Designing an antibody Fv against MtaB

The target was the threonylcarbamoyladenosine tRNA methylthiotransferase MtaB from a bioreactor metagenome, possibly a single domain of it.

Target sequence: MHIFPYSIRPGTPAAELAQIPAAVKEKRAARAATVADEMRKEYLEGCAGQVYPVLFEQAKGTRFSGHAPNYTEVLVPGGEGLHNRVLRTRITGTEGFSLLGELEETP

Starting Fv, with each chain numbered sequentially: VH: EVKLQQSGAELARPGTSVKLSCKASGYTFSKHGIQWIKQRPGQGLEWIGAVVPIFGLIRFSQKFKGKATLTADKSSSTAYMQLSSLSSEDSAVYFCARGEVLDDGHFLGSLDYWGQGTSVTVSA VL: DIVMTQSQKFMSTSIGDRVSITCKASQNIYNYLAWYQQKPGQSPKLLIYSASSRHTGVPDRFIGSESGTDFTLTISNMQSEDLADYFCQQAIYPNLAFGAGTKLELK

Co-folded model of the target and the binder:
């Protein structure tokens, strides 16, 4: 579950915004964000062993980045020539909010 | 029953912005992506982008980066799209649609339920 | 990006006929292909997902099939309510792409 910070309606005058203490809004938002991050990490850890078709987009250091159909970033080692390729990729782990993978197909 | 209820028609002046809404009901809002699609009269379908509320993920077609802003409010089960710097080329019907999830939780990019569409007319 | 090509913009048919609408992907998208029906003034409706699976409530006369990067929607006993526009869509997030559509008309 991903929790957006508590939001103020568009067009709200600054005086109305001042009625809600900034510290209270930040504290509530930080608490919700921590819970959402924990849920997201659990979801990502549960992806290990799955095989997804990944649309590869760009190099990212020594790795190549793409996205799986579940909207998550997938990183593979190396990956020269993967731009705009869809390849089946086995998920081997996580790094932050990204999945780590190894290609099941020769590019 | 899964339903996506879109906000009413918009008449706007060039250079302004409009904000469209898509209220979801009949399912767990945070578990599905909401995608936005543009269709000009007599024309095909163009994907604008998607928001995935459970992950806070937002993706756009390259064509619509800077034109569209997508947000979602889980508490009201509503997705929003703001279109900025409107021109006559933005006059179209805009649909929201839900990404399909199979029984085992596997996401698909197919769009199983669609809103009724919101007509945006930018007067020249 | 992945380009979806529907080579025929219009197709003429008769009630009771078997008609096939084709769609070609610019690269392998596995079975991540959907078909939609759209009637004038209406939202698109999902017919087929995963290349060949019918969405709930879709009549058996709608048949999806694939061969490599070529995808086909077949209507085996065309009915008057089947006169509509038909779009294919690659379902590999994040670059969802639609074909330009095929309009099915009476002869």

All structures and changes in binding described here were predicted by computation, and none was measured.

The first design carried light-chain Y30->F in CDR-L1. The tyrosine had rested against target P53, V86 and R88 and hydrogen-bonded to E105 and the R88 backbone. The sequence containing this mutation was predicted to bind more tightly and became the baseline. Phenylalanine kept the packing but lost the hydrogen bonds. Elsewhere, heavy-chain H106 gained a hydrogen bond to target Q50, and heavy-chain R59 left target H67. The hydroxyl appeared dispensable, though the contacts did not clearly explain the gain.

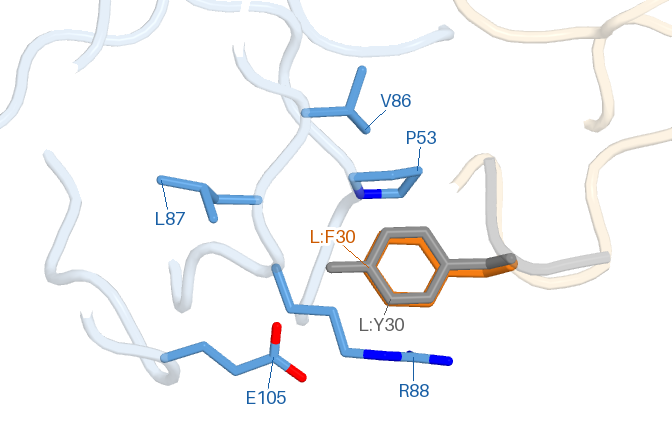
Light-chain Y30->F near target P53, V86, R88 and E105, with the old side chain gray, the new one orange and target residues blue. In every panel, a dashed line is a polar contact in that particular model; the text counts only contacts that most of the models share.

Light-chain Y93->F removed the hydroxyl from a CDR-L3 residue lying against target H67, P69 and Y71. Edited this way, the binder was expected to bind less strongly, and the baseline stood. The pose shifted, and the ring now met target P53, V54, L55, P69 and V86. Heavy-chain G105 and H106 lost their hold on target Y43, Q50 and Y52, so the cost may have come from the wider rearrangement.

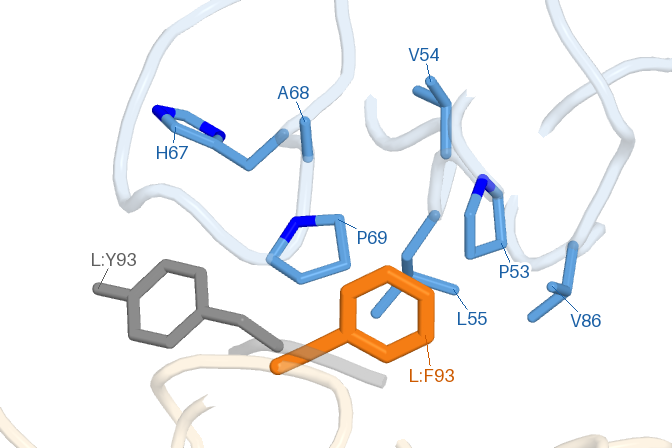
Light-chain Y93->F beside target P53, V54, L55, H67, P69 and V86.

The next design combined heavy-chain G99->E + light-chain Y93->F. The CDR-H3 glycine had no steady target contact, while the tyrosine touched target H67, P69 and Y71. After these mutations, the modelled binder held on more tightly than the baseline, and both were carried forward. Heavy-chain E99 packed against target Y71 and hydrogen-bonded to it, whereas light-chain F93 only grazed target L55 and H67. Since Y93->F alone had hurt this same baseline, the gain pointed to the glutamate, whose carboxylate is a good acceptor for a tyrosine hydroxyl.

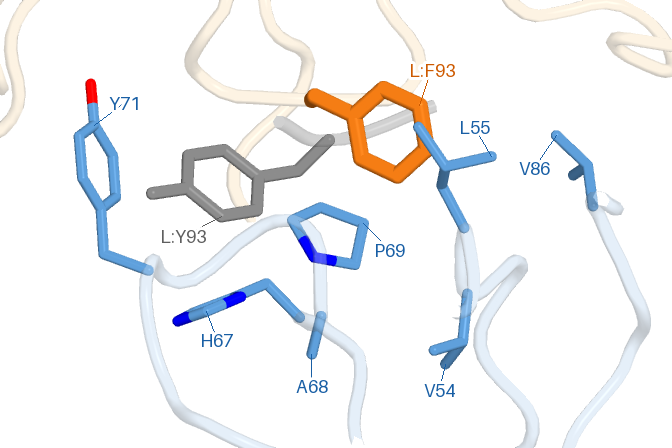
Light-chain Y93->F with target L55, H67, P69 and Y71.

Heavy-chain D104->N neutralized a CDR-H3 aspartate that made no lasting contact with the target. Predicted binding was essentially unchanged, and the mutation was dropped. The asparagine found no partner either, suggesting that this charge mattered little.

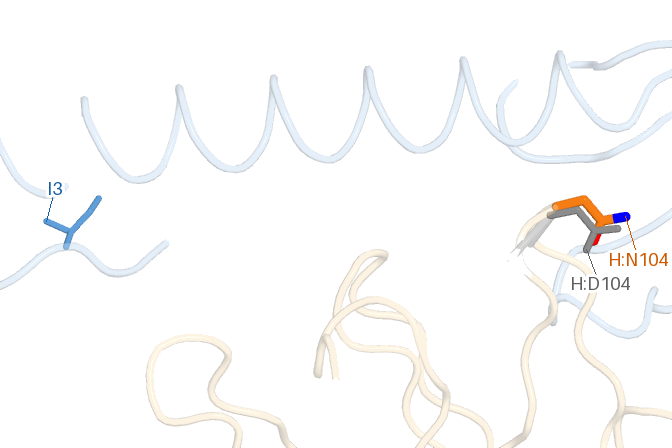
Heavy-chain D104->N near target I3.

Heavy-chain K31->R + D104->S altered CDR-H1 and CDR-H3 at positions that did not steadily touch the target. With this pair, the binder was expected to bind about as strongly, so neither was kept. Arginine preserved the positive charge and serine shortened the side chain, but neither engaged the target.

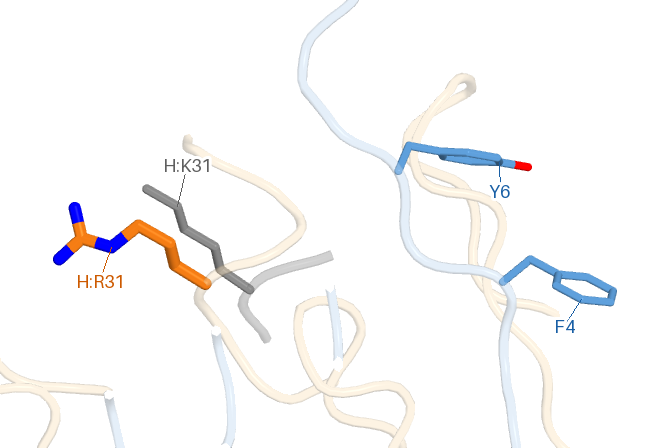
Heavy-chain K31->R near target F4 and Y6.

Heavy-chain V52->I enlarged a CDR-H2 residue that sat against target Y71. Afterward, the modelled binder held on about as tightly as the baseline, which was retained. The pose moved, but isoleucine still packed on Y71. Like valine, it branches close to the backbone, and it may have offered the ring little extra useful surface.

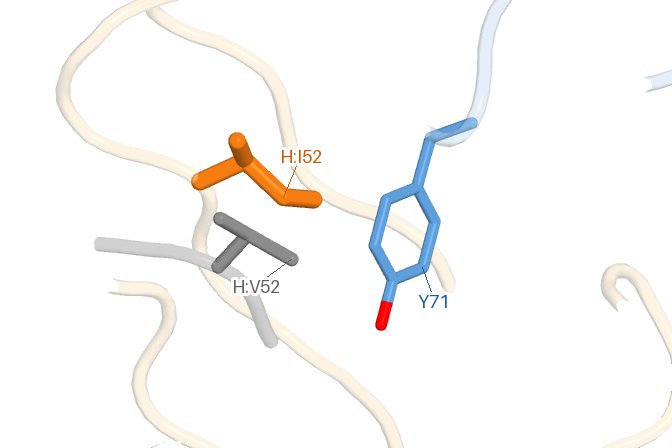
Heavy-chain V52->I against target Y71.

Light-chain F30->L replaced the ring covering target P53, V86 and R88. The resulting sequence was predicted to bind more loosely and was set aside. Leucine still reached P53 and R88 but lost V86. A broad aromatic face probably spanned this patch better than a smaller, branched side chain could.

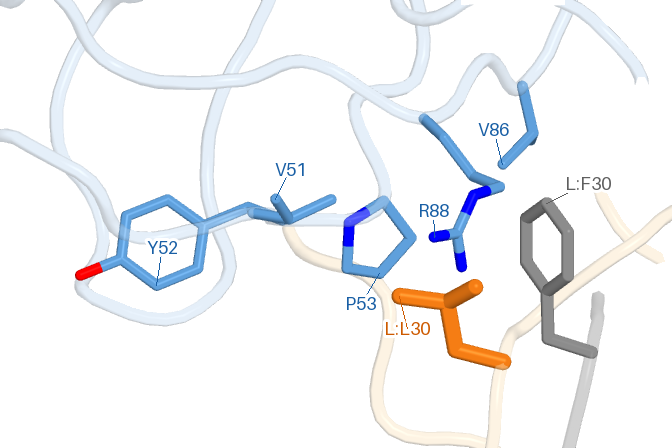
Light-chain F30->L beside target P53, V86 and R88.

Heavy-chain L102->I changed a CDR-H3 residue with no consistent target contact. So edited, the binder was expected to bind just about as strongly, and the leucine stayed. Isoleucine also remained clear of the target. Heavy-chain L57 picked up target Y71 while heavy-chain H106 lost target Y52, with no evident net effect.

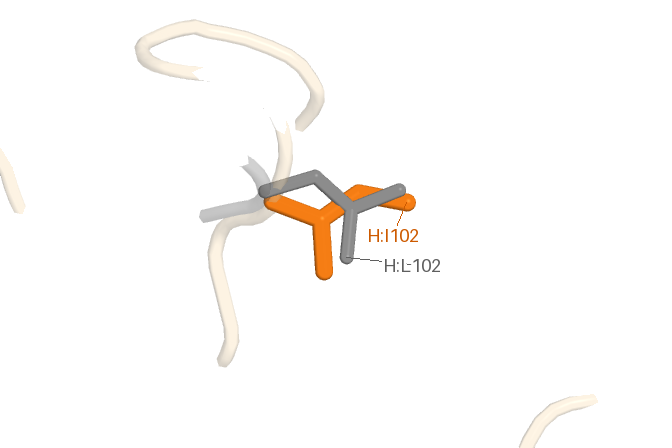
Heavy-chain L102->I, with no target residue close enough to be drawn.

Light-chain F93->A removed a ring that only brushed target L55 and H67. After this mutation, the computed grip was about as tight as that of the baseline, which stayed in place. Alanine settled against target P69 and Y71. With heavy-chain E99 present, the ring apparently supplied little that a methyl group could not.

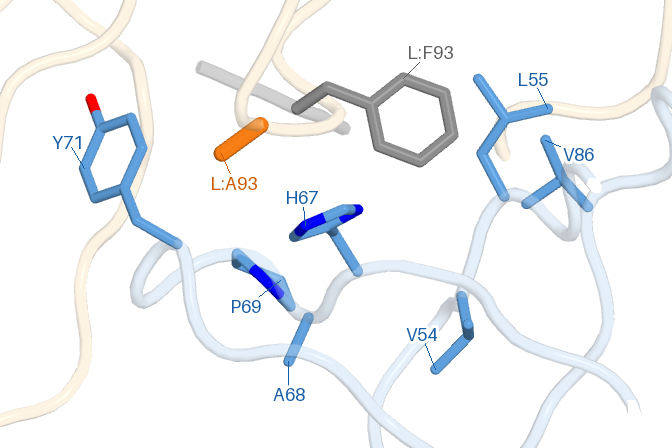
Light-chain F93->A with target L55, H67, P69 and Y71.

Heavy-chain V52->L returned to the valine resting on target Y71. The sequence containing it was predicted to bind more tightly and became the new baseline. Leucine kept that contact, and heavy-chain L57 joined it on Y71. Heavy-chain Q35 lost its hydrogen bond to that tyrosine, heavy-chain R59 no longer packed on it, and heavy-chain I54 left target M39. Because isoleucine is the same size and had not helped, shape was the likely reason: leucine branches farther from the backbone and may have fitted the ring better.

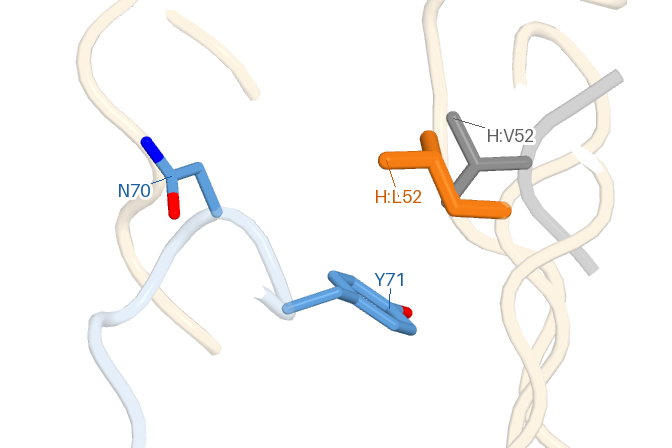
Heavy-chain V52->L beside target N70 and Y71.

Heavy-chain L52->G + light-chain I92->F changed both the leucine on target Y71 and a CDR-L3 isoleucine on target P53 and V86. With these mutations, the binder was expected to bind far less strongly, and both were discarded. Glycine scarcely reached Y71, although heavy-chain Q35 and P53 gained contacts with it. The phenylalanine spread across target P53, V54, L55, P69 and V86. Lost cover on Y71 and crowding by the new ring were both plausible causes, and this design could not separate them.

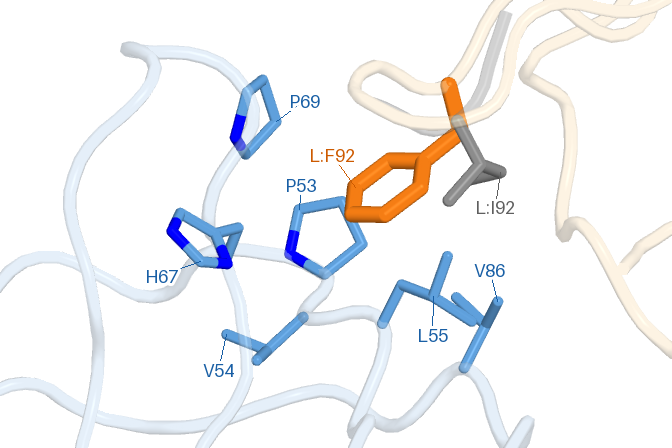
Light-chain I92->F among target P53, V54, L55, P69 and V86.

In heavy-chain K31->R + F55->S, the lysine had no steady partner, while the CDR-H2 phenylalanine lay on the target's helical residues R40 and Y43. The modelled binder then held on more loosely than the baseline, so the pair was dropped. Neither new residue made a lasting contact. Losing the ring was the likelier cause, since serine cannot cover arginine and tyrosine side chains and K31->R had been tolerated in an earlier pair, but F55->S was not tried alone.

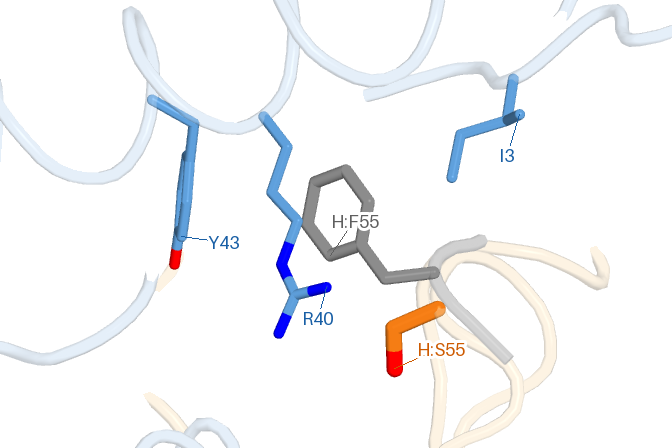
Heavy-chain F55->S near target R40 and Y43.

Light-chain F30->Y restored the hydroxyl to the ring on target P53, V86 and R88. This sequence was predicted to bind with much the same tightness, and phenylalanine stayed. Tyrosine kept the packing and recovered the hydrogen bonds to target E105 and the R88 backbone. Such bonds may do little more than replace bonds to water. The earlier advantage of phenylalanine evidently depended on the rest of the design.

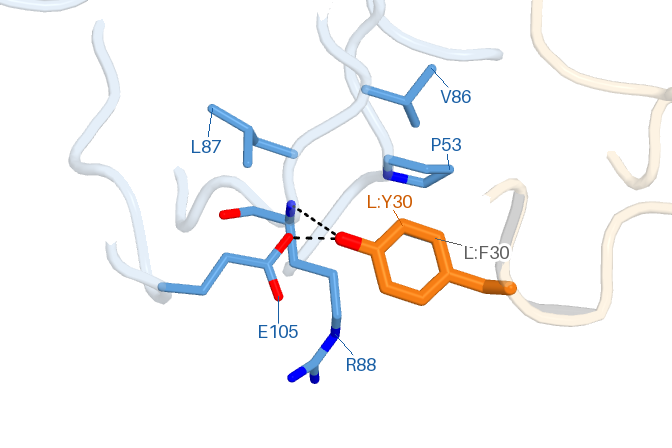
Light-chain F30->Y with target P53, V86, R88 and E105.

Light-chain Y32->W enlarged a CDR-L1 ring that touched target P53. Edited this way, the binder was expected to bind about as strongly, and the baseline remained. Tryptophan reached target P69 as well. Aromatic rings pack well on prolines, but the tyrosine may already have provided most of that benefit.

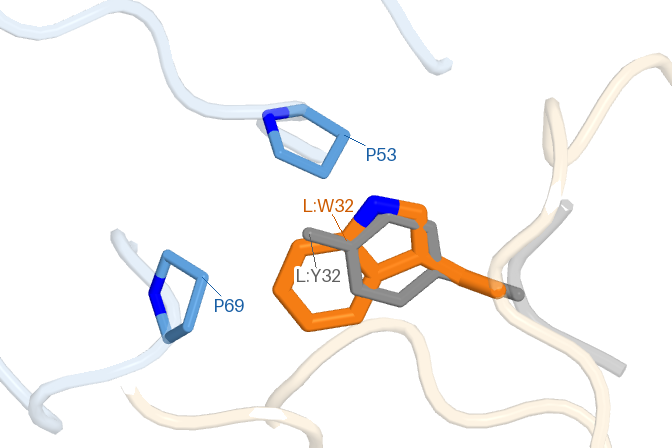
Light-chain Y32->W beside target P53 and P69.

Light-chain N28->A trimmed a CDR-L1 residue that just skimmed target V86. After the mutation, the predicted hold was about as tight as the baseline's, and it was not adopted. Alanine was equally marginal, while light-chain N95 gained a contact with target L55. The amide seemed to have contributed little.

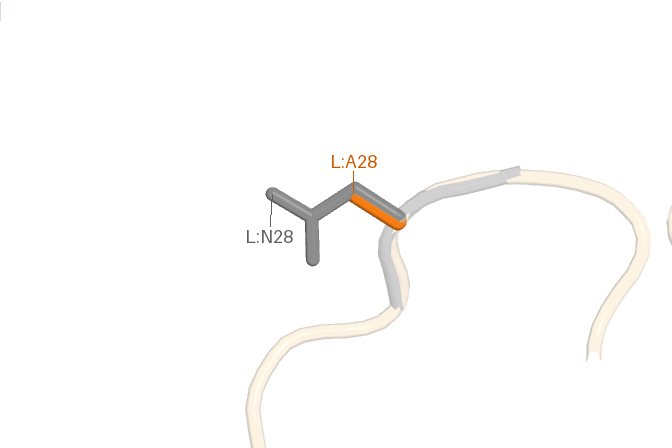
Light-chain N28->A, with no target residue near enough to show.

Heavy-chain R59->N + light-chain F30->Y altered a CDR-H2 arginine that packed on and hydrogen-bonded to target H67, along with the ring on target P53, V86 and R88. The sequence containing both showed roughly unchanged computed binding and was not kept. Asparagine only grazed target H67 and Y71, while tyrosine kept the packing and bonded to target E105. As F30->Y alone had been neutral, the arginine's hold on H67 appeared expendable.

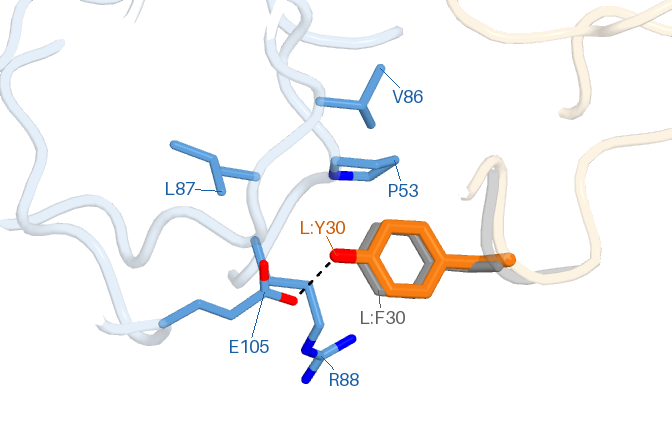
Light-chain F30->Y near target P53, V86, R88 and E105.

Heavy-chain R59->E + light-chain Q27->I reversed the charge beside target H67 and replaced a CDR-L1 glutamine that packed on target V86 and hydrogen-bonded to the N84 and V86 backbone. With these mutations, the binder was expected to bind about as strongly, leaving the baseline unchanged. Glutamate still packed on and bonded to H67, plausibly because histidine can either donate or accept a hydrogen bond. Isoleucine made only glancing contact with target L55, N84 and V86, and light-chain F30 lost target P53. Either these losses were cheap or the glutamate offset them.

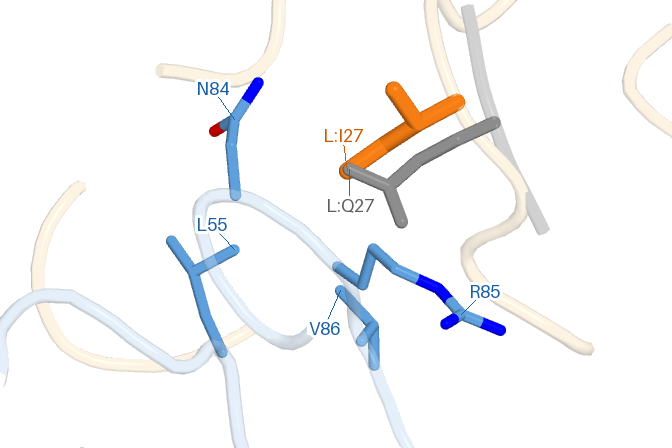
Light-chain Q27->I beside target L55, N84, R85 and V86.

Heavy-chain F107->L + light-chain F93->Y changed a CDR-H3 ring on target P69, N70 and Y71 and a CDR-L3 ring that by now lay on target H67 and Y71. Afterward, the modelled binder held on more loosely than the baseline, and neither mutation was kept. Leucine retained the same partners, and tyrosine touched P69 and Y71. Heavy-chain Q35 regained its bond to target Y71, and heavy-chain H106 met target Y52. Leucine may have covered the loop less fully, but the contacts did not explain the loss, and neither mutation was isolated.

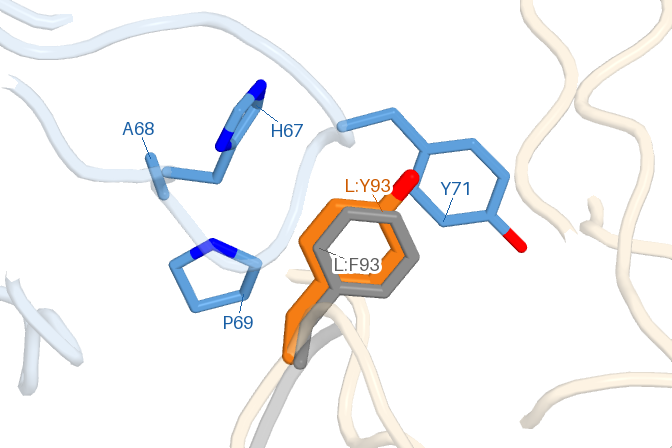
Light-chain F93->Y with target H67, A68, P69 and Y71.

The best design overall carried heavy-chain V52->L + G99->E and light-chain Y30->F + Y93->F. It was predicted to bind far better than the starting Fv, with a confidently modelled interface.

Final sequence: VH: EVKLQQSGAELARPGTSVKLSCKASGYTFSKHGIQWIKQRPGQGLEWIGAVLPIFGLIRFSQKFKGKATLTADKSSSTAYMQLSSLSSEDSAVYFCAREEVLDDGHFLGSLDYWGQGTSVTVSA VL: DIVMTQSQKFMSTSIGDRVSITCKASQNIFNYLAWYQQKPGQSPKLLIYSASSRHTGVPDRFIGSESGTDFTLTISNMQSEDLADYFCQQAIFPNLAFGAGTKLELK

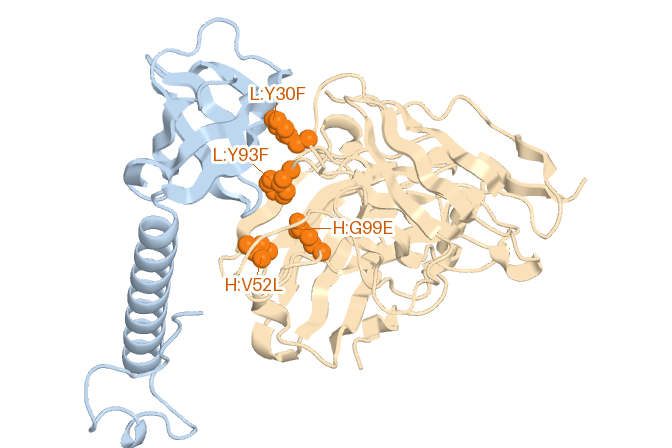
The final complex, with the target pale blue, the binder pale orange and side chains that differ from the start shown as orange spheres.

The predictions favored a binder built around target Y71, with glutamate at heavy-chain 99 to hydrogen-bond to it and leucine, in preference to valine or isoleucine, at heavy-chain 52 to pack against it. Heavy-chain A50, L57 and F107 and light-chain F93 completed its surroundings. A second patch, target P53, V86 and R88, favored an aromatic ring at light-chain 30, with the hydroxyl optional, supported by light-chain Y32 and I92. Target R40 and Y43 appeared to want the ring of heavy-chain F55.

The predictions argued against leucine at light-chain 30 and against light-chain Y93->F without heavy-chain E99. On the evidence of paired mutations only, they also discouraged shrinking heavy-chain 52, 55 or 107 and enlarging light-chain 92. Heavy-chain 31, 59, 102 and 104 and light-chain 27 and 28 tolerated the substitutions tried without any predicted gain, so the modelled interface depended most on well-fitted hydrophobic packing and a polar partner for target Y71.